The target is the sulfur carrier protein FdhD.

Target sequence: MSTRDYQGQKYQKNQRALVRDVLTVEEALQITINNFPFTVTMRTPGNDRALIRGLLFSEDVYRGDNAALSLAYRQKNAITRIANVTLDKSLLGAGIKSTRSLLSVSSCGICGRQELDDASTFKDCLTKKTTISVGKMAASFDRMRTQQDDFLRSGGSHAAAAFSETGDLLSLMEDIGRHNAVDKVIGDLLWKDQLEQASYLLVSGRISYEIVSKAYIAQIPILAAVSAPSSLAVEYSKQFGLTLLGFCRGERATCYANDWRLTL

Starting binder, a nanobody numbered sequentially along its chain: EVQLVESGGGVVQPGRSLRLSCAASGFTLRIHTMHWVRQAPGKGLEWIGNIGDDSDADYNPSLKSLVTISRDDSTNTLYLQMNSLRAEDTAIYYCARSTPGRSAMAYWGKGTLVTVSS

Backbone model:
């Protein structure tokens, strides 16, 4: 369930009225791996299978085949769900070490060796020759906007959508958190064996460094948003070989990195 | 050692404003997504919002008009401004950090209690 009805009072000059607003729901998802605590995320319910798969992939906890994963759910209370991931311990990636220790310390935020020295991330600049026209991107944004269930209902959620090189919609996901929306898309593509088909990723919100990192790890070469990216997002998109677009409105866009993938 | 220490809680009258602080040590905020979460007595966790490296914030829609999240990377401090406080805003308020490139909250503070009563 991705939305709930809430009642509120609308105030207008010289009158007031009772209204029922549909708000985007946010609830805790507690994730365990082989019944050991892993993490907690606050998300919009309804797509937990996709969210978990994408999060495990982005975090380098598991990037292998779908068949090795098993998910089981239980409700802890009215607003908290527990998901247990069952996975052969030998298949766990390096990311489990950094997230299994709640006392694990990055001694220097952006300058921290663990966060900046992911050698696999920095070694392989994206070289995929996928291209996109500004017109195709605009049509894809229009499609994302018109197909959002929660966005049409509440206006408070974020959307992410992945498209093939030919402009086919492969996955569209919504969440109250912009980063979760991206993980849901990546996870959905992984479950469907379609991640390799994803050529561009559109987001309705601003692009943070974290969103750039997720697109890079997923090997999606083109990332575009309605709003401006952060300066860190631009810096790392250049280093990763990722085409980064912002202020995508109508058939207009600003390219901040790797414009060689754009055509007119 | 990563530490998050919330402060600024206490007893406050309904209708007033309050600003909470979260001092970070053992890391710098620069690239991290930071969160505010609260827990009312006998209730589950309620997400208030987050703020990314771009100083752009996402909010729980039911709280959006009442709260503002901000960050000051130069002082390594996260803030929660709360306005028009109500008795139902009585809770323990936590700040939390996501790991870079990750959506999950990995590190939590000890919390600060806010009591809204006359």
């Amino acid at each position: 369930m991705s939305t709930r009805d809430y009642q509120g009072q609308k105030y207008q000059k010289n009158q007031r009225a009772l209204v029922r607003d549909v708000l985007t729901v946010e609830e805790a998802l507690q994730i365990t791996i082989n019944n050991f605590p892993f993490t907690v995320t606050m998300r919009t319910p309804g797509n937990d299978r996709a969210l978990i798969r994408g999060l495990l992939f982005s975090e380098d906890v598991y990037r292998g085949d779908n068949a090795a994963l098993s998910l089981a759910y239980r409700q802890k209370n009215a607003i908290t769900r527990i998901a247990n991931v069952t996975l052969d311990k030998s298949l766990l990636g390096a990311g489990i070490k950094s997230t299994r220790s709640l006392l694990s310390v990055s001694s220097c935020g952006i300058c921290g060796r663990q966060e900046l020295d992911d050698a696999s991330t920095f070694k392989d600049c994206l070289t995929k020759k996928t291209t996109i026209s500004v017109g195709k991107m605009a049509a894809s944004f229009d499609r994302m906007r018109t197909q959002q269930d929660d966005f049409l209902r509440s206006g408070g959620s974020h959307a992410a959508a992945a498209f093939s090189e030919t402009g086919d919609l492969l996955s569209l996901m919504e969440d109250i958190g912009r980063h979760n929306a991206v993980d849901k898309v990546i996870g959905d593509l992984l479950w469907k064996d379609q991640l390799e088909q994803a050529s561009y990723l559109l987001v309705s919100g601003r692009i943070s460094y974290e969103i750039v990192s997720k697109a890079y790890i997923a090997q999606i070469p083109i990332l575009a948003a309605v709003s401006a990216p952060s300066s860190l997002a631009v810096e790392y998109s250049k280093q990763f070989g990722l085409t980064l677009l912002g202020f995508c409105r109508g058939e207009r866009a600003t390219c901040y990195a790797n414009d060689w993938r754009l055509t007119l | 050692e990563v530490q998050l220490v919330e402060s600024g809680g206490g007893v406050v009258q309904p209708g007033r404003s309050l600003r909470l602080s979260c001092a970070a040590s053992g890391f710098t905020l620069r690239i991290h997504t930071m969160h505010w979460v609260r827990q009312a007595p006998g209730k589950g966790l309620e997400w208030i919002g987050n703020i990314g490296d771009d100083s752009d914030a996402d909010y729980n829609p039911s709280l959006k008009s009442l709260v503002t999240i901000s960050r000051d990377d130069s002082t390594n401090t996260l803030y929660l401004q709360m306005n028009s406080l109500r008795a139902e805003d009585t809770a323990i308020y936590y700040c939390a950090r996501s790991t870079p490139g990750r959506s999950a909250m990995a590190y939590w503070g000890k919390g600060t209690l806010v009591t809204v009563s006359s």

All structures and binding changes here are predicted by a computational model, not measured.

My colleague thinks the p.His32Tyr mutant is predicted to bind more poorly than the starting design. Do you agree?

Prediction: No, binding is comparable. The substitution puts a larger aromatic ring in the binder's CDR1 loop, but neither version docks reliably, so there are no contacts to compare. The starting design remains the current lead.

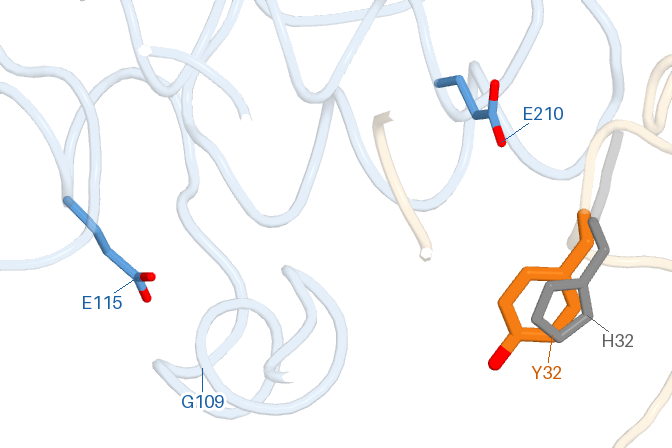
p.His32Tyr with target Gly109, Glu115 and Glu210, showing the old side chain in gray, the new one in orange and target residues in blue. Dashes in these pictures mark polar contacts in a single prediction; the description keeps to bonds found in a majority of the models.

True or false: p.Phe27Ser weakens predicted binding relative to the current lead.

Prediction: False, binding strengthens. With a small, polar serine replacing this CDR1 phenylalanine, the binder gains a credible pose. Ser27 only grazes target Glu115, which hardly explains the gain; removing the ring may let the loop settle differently. This mutant becomes the current lead.

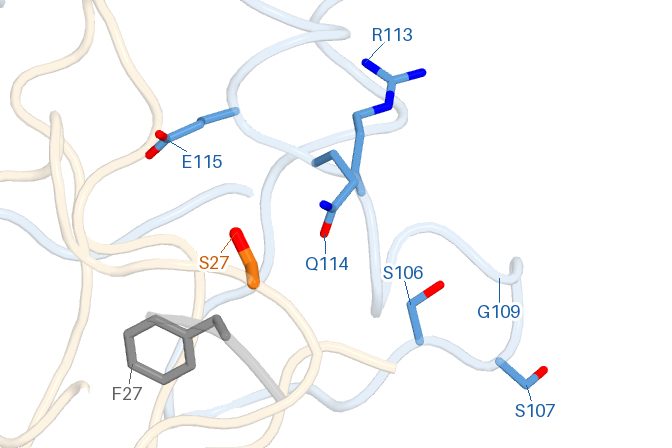
p.Phe27Ser with target Arg113, Gln114 and Glu115.

In the model, does p.Thr33Gln tighten or loosen the complex?

Prediction: It loosens it greatly. In the current lead, CDR1 Thr33 rests against target His179 and hydrogen-bonds to target Glu210. The mutant has no dependable pose. Glutamine can also donate a hydrogen bond, but it is probably too long for a spot that suits threonine's short reach.

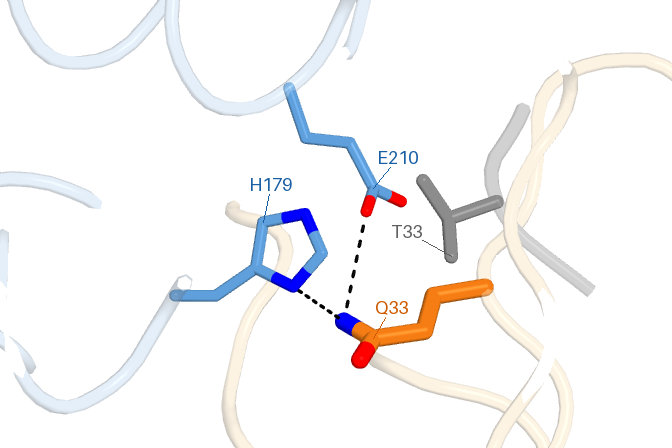
p.Thr33Gln with target His179 and Glu210.

Does p.Ser103Asp give better predicted affinity than the current lead has?

Prediction: No, poorer affinity. Ser103, in the binder's CDR3 loop, lies against target Leu55 and hydrogen-bonds to target Asp183 and Lys214, while its backbone bonds to target Glu59. With aspartate, the docking becomes uncertain. A negative charge so near two acidic residues is probably unwelcome, despite the neighboring lysine.

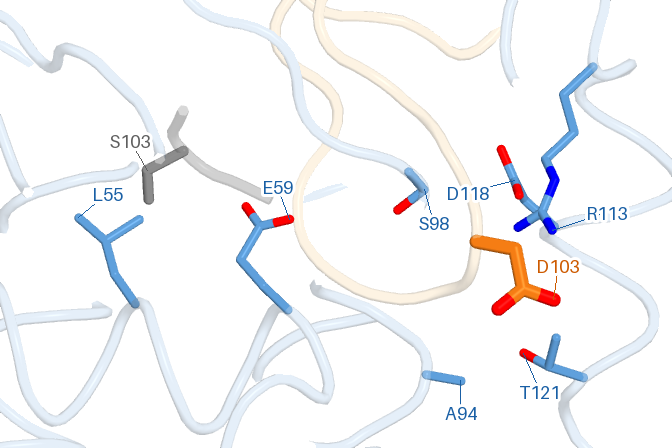
p.Ser103Asp laid onto the current lead's pose, with target Leu55, Glu59 and Ser98.

Is the computed effect of p.Ala104Arg on binding a gain, a loss or no change?

Prediction: A loss. CDR3 Ala104 sits against target Thr39, whereas the arginine mutant cannot be placed reliably. A site that takes a methyl group may lack room for a long, charged side chain.

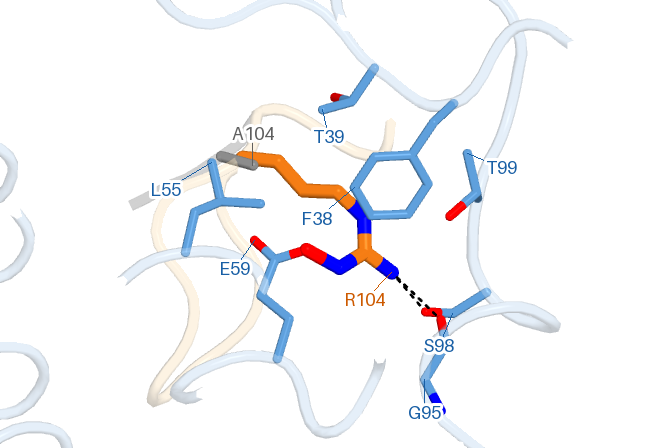
p.Ala104Arg with target Phe38, Thr39, Leu55 and Glu59.

Could you check whether p.Met105Trp is expected to give the target a stronger partner than the current lead?

Prediction: No, a much weaker one. CDR3 Met105 only brushes target Thr39, Val40 and Met42, yet tryptophan leaves the binder without a convincing pose. Flexible methionine may fit along this target strand where a broad, rigid ring cannot.

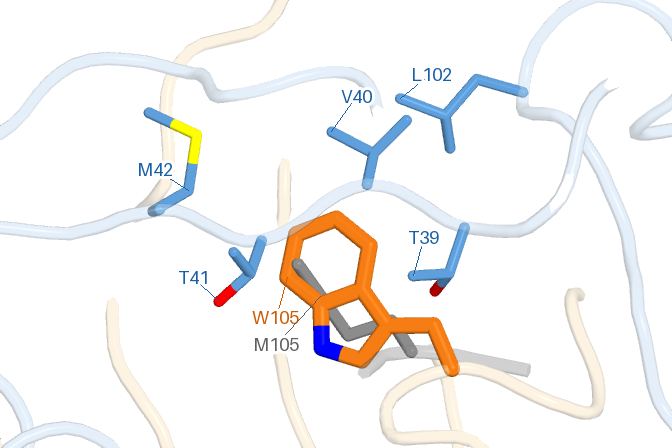
p.Met105Trp with target Thr39, Val40, Thr41 and Met42.

A colleague expects p.Ile31Asn to bind more poorly than the current lead. Does the model agree?

Prediction: Yes, and by a wide margin. CDR1 Ile31 nestles against target Glu115, Tyr209 and Leu232; with asparagine, no trustworthy arrangement emerges. The tyrosine ring and leucine offer a hydrophobic surface that a polar amide probably covers poorly.

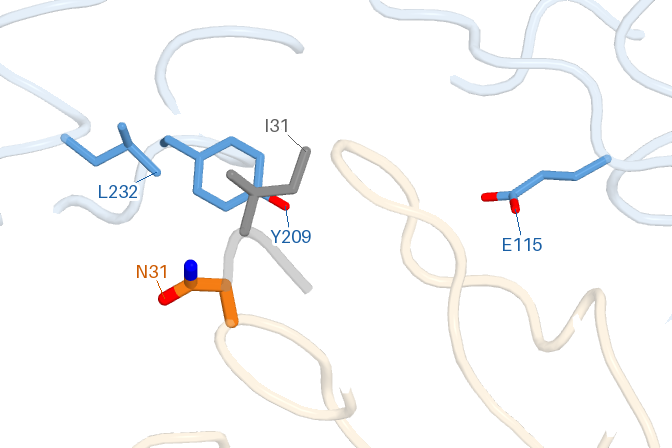
p.Ile31Asn with target Glu115, Tyr209 and Leu232.

True or false: p.Gly101Leu makes the current lead a weaker binder in the model.

Prediction: False, it becomes much stronger. CDR3 Gly101 makes only glancing contact with target Ser58, Glu210, Ser213 and Lys214. Leucine packs against all of these and target Glu59, and its backbone hydrogen-bonds to Glu59 and Lys214. It probably fills space that glycine leaves empty between target helices, where even polar residues offer carbon atoms to lean on.

The pose also shifts. Binder Thr99 now touches and hydrogen-bonds to target Glu59, while binder Arg102 comes close to the like-charged target Arg178. Binder Arg30, Thr33 and Trp47 lose their packing against target Leu232, His179 and Ile176, respectively. This mutant, which retains Ser27, becomes the current lead.

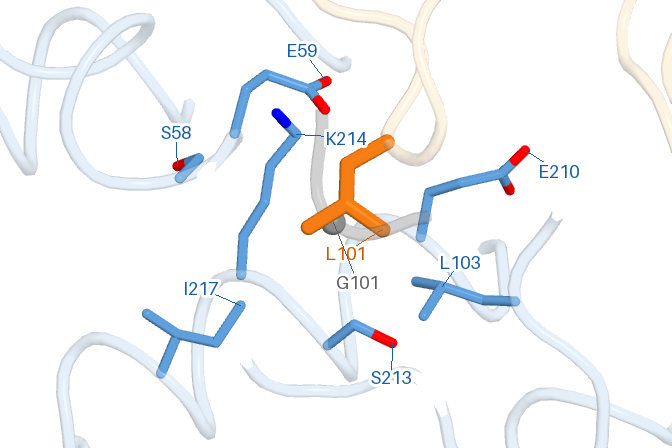
p.Gly101Leu with target Ser58, Glu59, Glu210, Ser213 and Lys214.

Does p.Arg102Gln tighten or loosen the modelled complex?

Prediction: It loosens it. CDR3 Arg102 lies against target His179 and Glu210 and forms a salt bridge with the latter. Glutamine keeps that packing and the backbone bond to target Glu59, hydrogen-bonds to His179 and Glu210, and removes the positive charge near target Arg178. The salt bridge is lost, however, and it may have offset the cost of fitting a long side chain here.

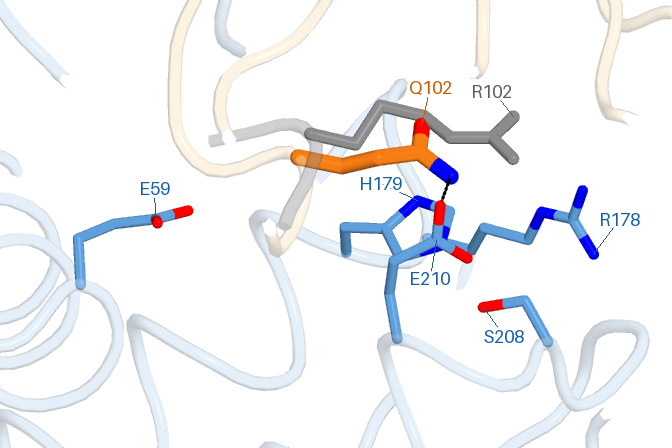
p.Arg102Gln with target Glu59, Arg178, His179 and Glu210.

Is p.Asp58Met predicted to have better affinity than the current lead?

Prediction: No, far poorer affinity. Asp58, in the binder's CDR2 loop, forms salt bridges with target Arg178 and Arg206. The mutant finds no reliable pose, probably because uncharged methionine leaves this basic patch short of an acidic partner.

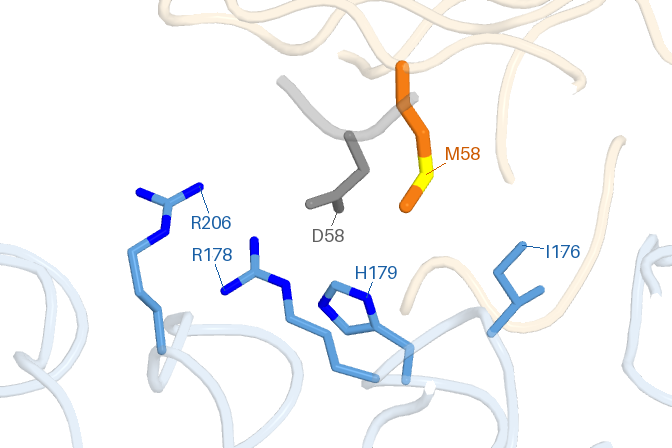
p.Asp58Met with target Ile176, Arg178 and Arg206.

Gain, loss or no change in computed binding from p.Ala104Trp?

Prediction: A large loss. Where CDR3 Ala104 touches only target Thr39, tryptophan also reaches target Phe38, Leu55, Glu59 and Val61. Meanwhile, binder Met105 loses its backbone-to-backbone hydrogen bond with target Val40, and binder Trp108 no longer rests on that valine. The ring appears to pry the loop away from the strand. Together with the arginine result, this suggests that position 104 should stay small.

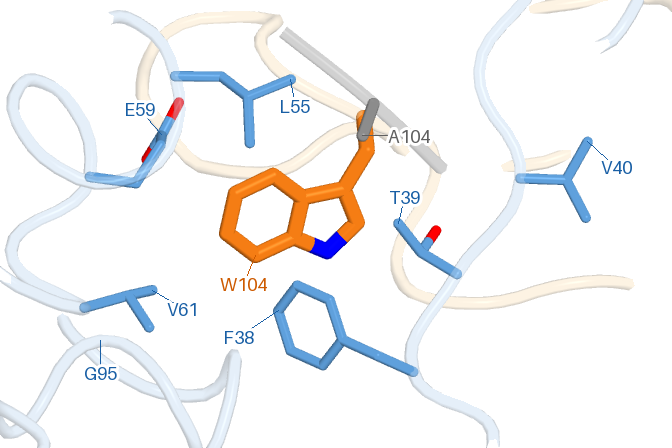
p.Ala104Trp with target Phe38, Thr39, Val40, Leu55, Glu59 and Val61.

Could you check whether p.Met105Trp, now made in the current lead carrying Leu101, gives the target a stronger predicted partner?

Prediction: No, again a much weaker one. Here CDR3 Met105 leans on target Met42, and its backbone hydrogen-bonds to target Thr39 and to the backbone of target Val40. With tryptophan, the pose is unresolved. Similar losses in both backgrounds suggest that the ring obstructs a close approach to the strand.

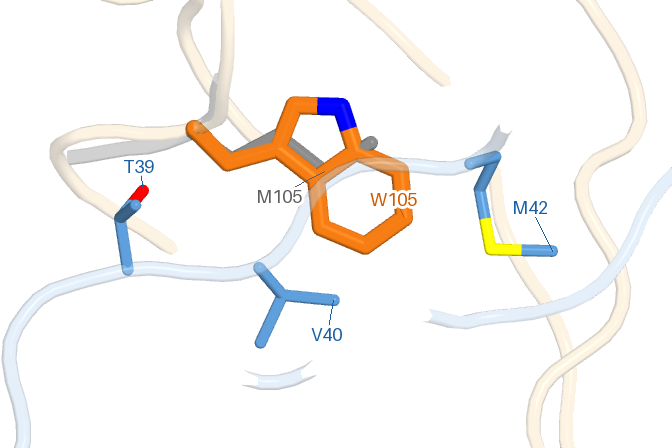
p.Met105Trp with target Thr39, Val40 and Met42.

Is it true, as my colleague thinks, that p.Pro100Trp is predicted to bind more poorly than the current lead?

Prediction: Yes, far more poorly. The binder's CDR3 Pro100 sits against the target's Arg100, and the mutant no longer docks convincingly. Proline restricts the backbone and may help shape the loop, so either lost rigidity or added bulk could be responsible.

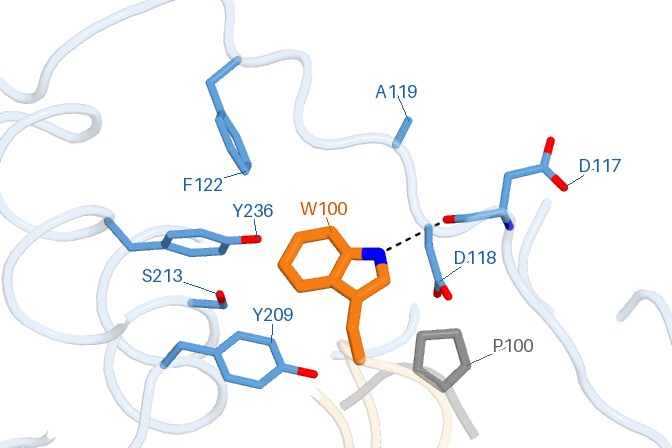
p.Pro100Trp with target Asp118, Phe122, Tyr209 and Tyr236.

True or false: p.Arg102Gly weakens the current lead's predicted binding.

Prediction: False, it strengthens it greatly. Glycine keeps this CDR3 position's backbone bond to target Glu59. It gives up arginine's packing against target His179 and Glu210 and the salt bridge, but also removes the like charge near target Arg178.

As the pose shifts, binder Trp47 regains target Ile176, binder Asp54 meets target Ser230, and binder Asp58 hydrogen-bonds to target His158, while binder Leu101 stops packing against target Glu210. Charge relief alone is an unlikely explanation, since glutamine offers it too. More plausibly, having no side chain lets the loop bend and the binder seat better. This mutant becomes the current lead.

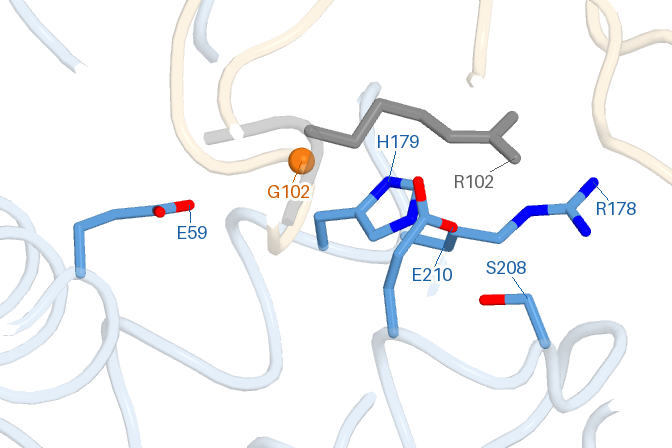
p.Arg102Gly with target Glu59, Arg178, His179 and Glu210.

The best design overall is p.Phe27Ser + p.Gly101Leu + p.Arg102Gly. It is predicted to bind far better than the starting design, and its interface is modelled with confidence.

Final sequence: EVQLVESGGGVVQPGRSLRLSCAASGSTLRIHTMHWVRQAPGKGLEWIGNIGDDSDADYNPSLKSLVTISRDDSTNTLYLQMNSLRAEDTAIYYCARSTPLGSAMAYWGKGTLVTVSS

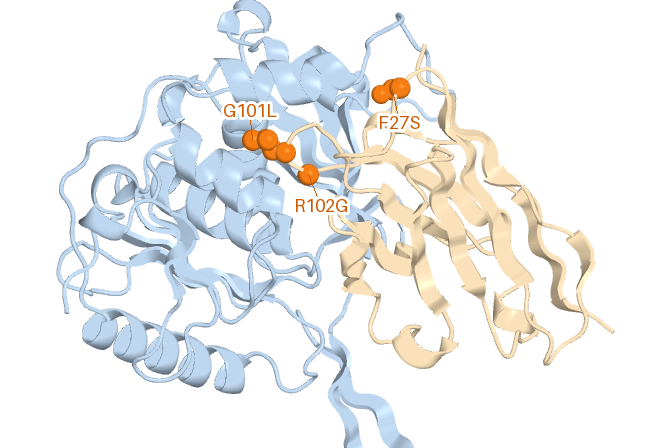
The whole final complex, with the target in pale blue, the binder in pale orange and side chains that differ from the start as orange spheres.

Against FdhD, the predictions favor a CDR3 that fits closely around target Glu59 and Lys214. Binder Leu101 supplies hydrophobic packing, with proline at 100 and glycine at 102 probably shaping the loop. Binder Thr99 and Ser103 offer small hydroxyl side chains for hydrogen bonding. A small Ala104 and a flexible Met105 appear to let the binder's backbone pair with the target strand at Val40.

Outside CDR3, they favor hydrophobic Ile31 against target Tyr209 and Leu232, short, polar Thr33 bonded to target Glu210, and acidic Asp58 facing target Arg178. Serine is preferred to phenylalanine at binder position 27, though it makes no clear contact in the final interface. Binder Asp54 pairs with target Arg206, and framework Leu45 and Trp47 cover target Met42, but no substitution tests these contacts.

The predictions argue against bulk at binder positions 100, 104 and 105, long side chains at 33 and 102, a polar amide at 31, an acid at 103, and removing the acid at 58. Extra contacts from a single side chain appear to help only when the rest of the interface can still sit well.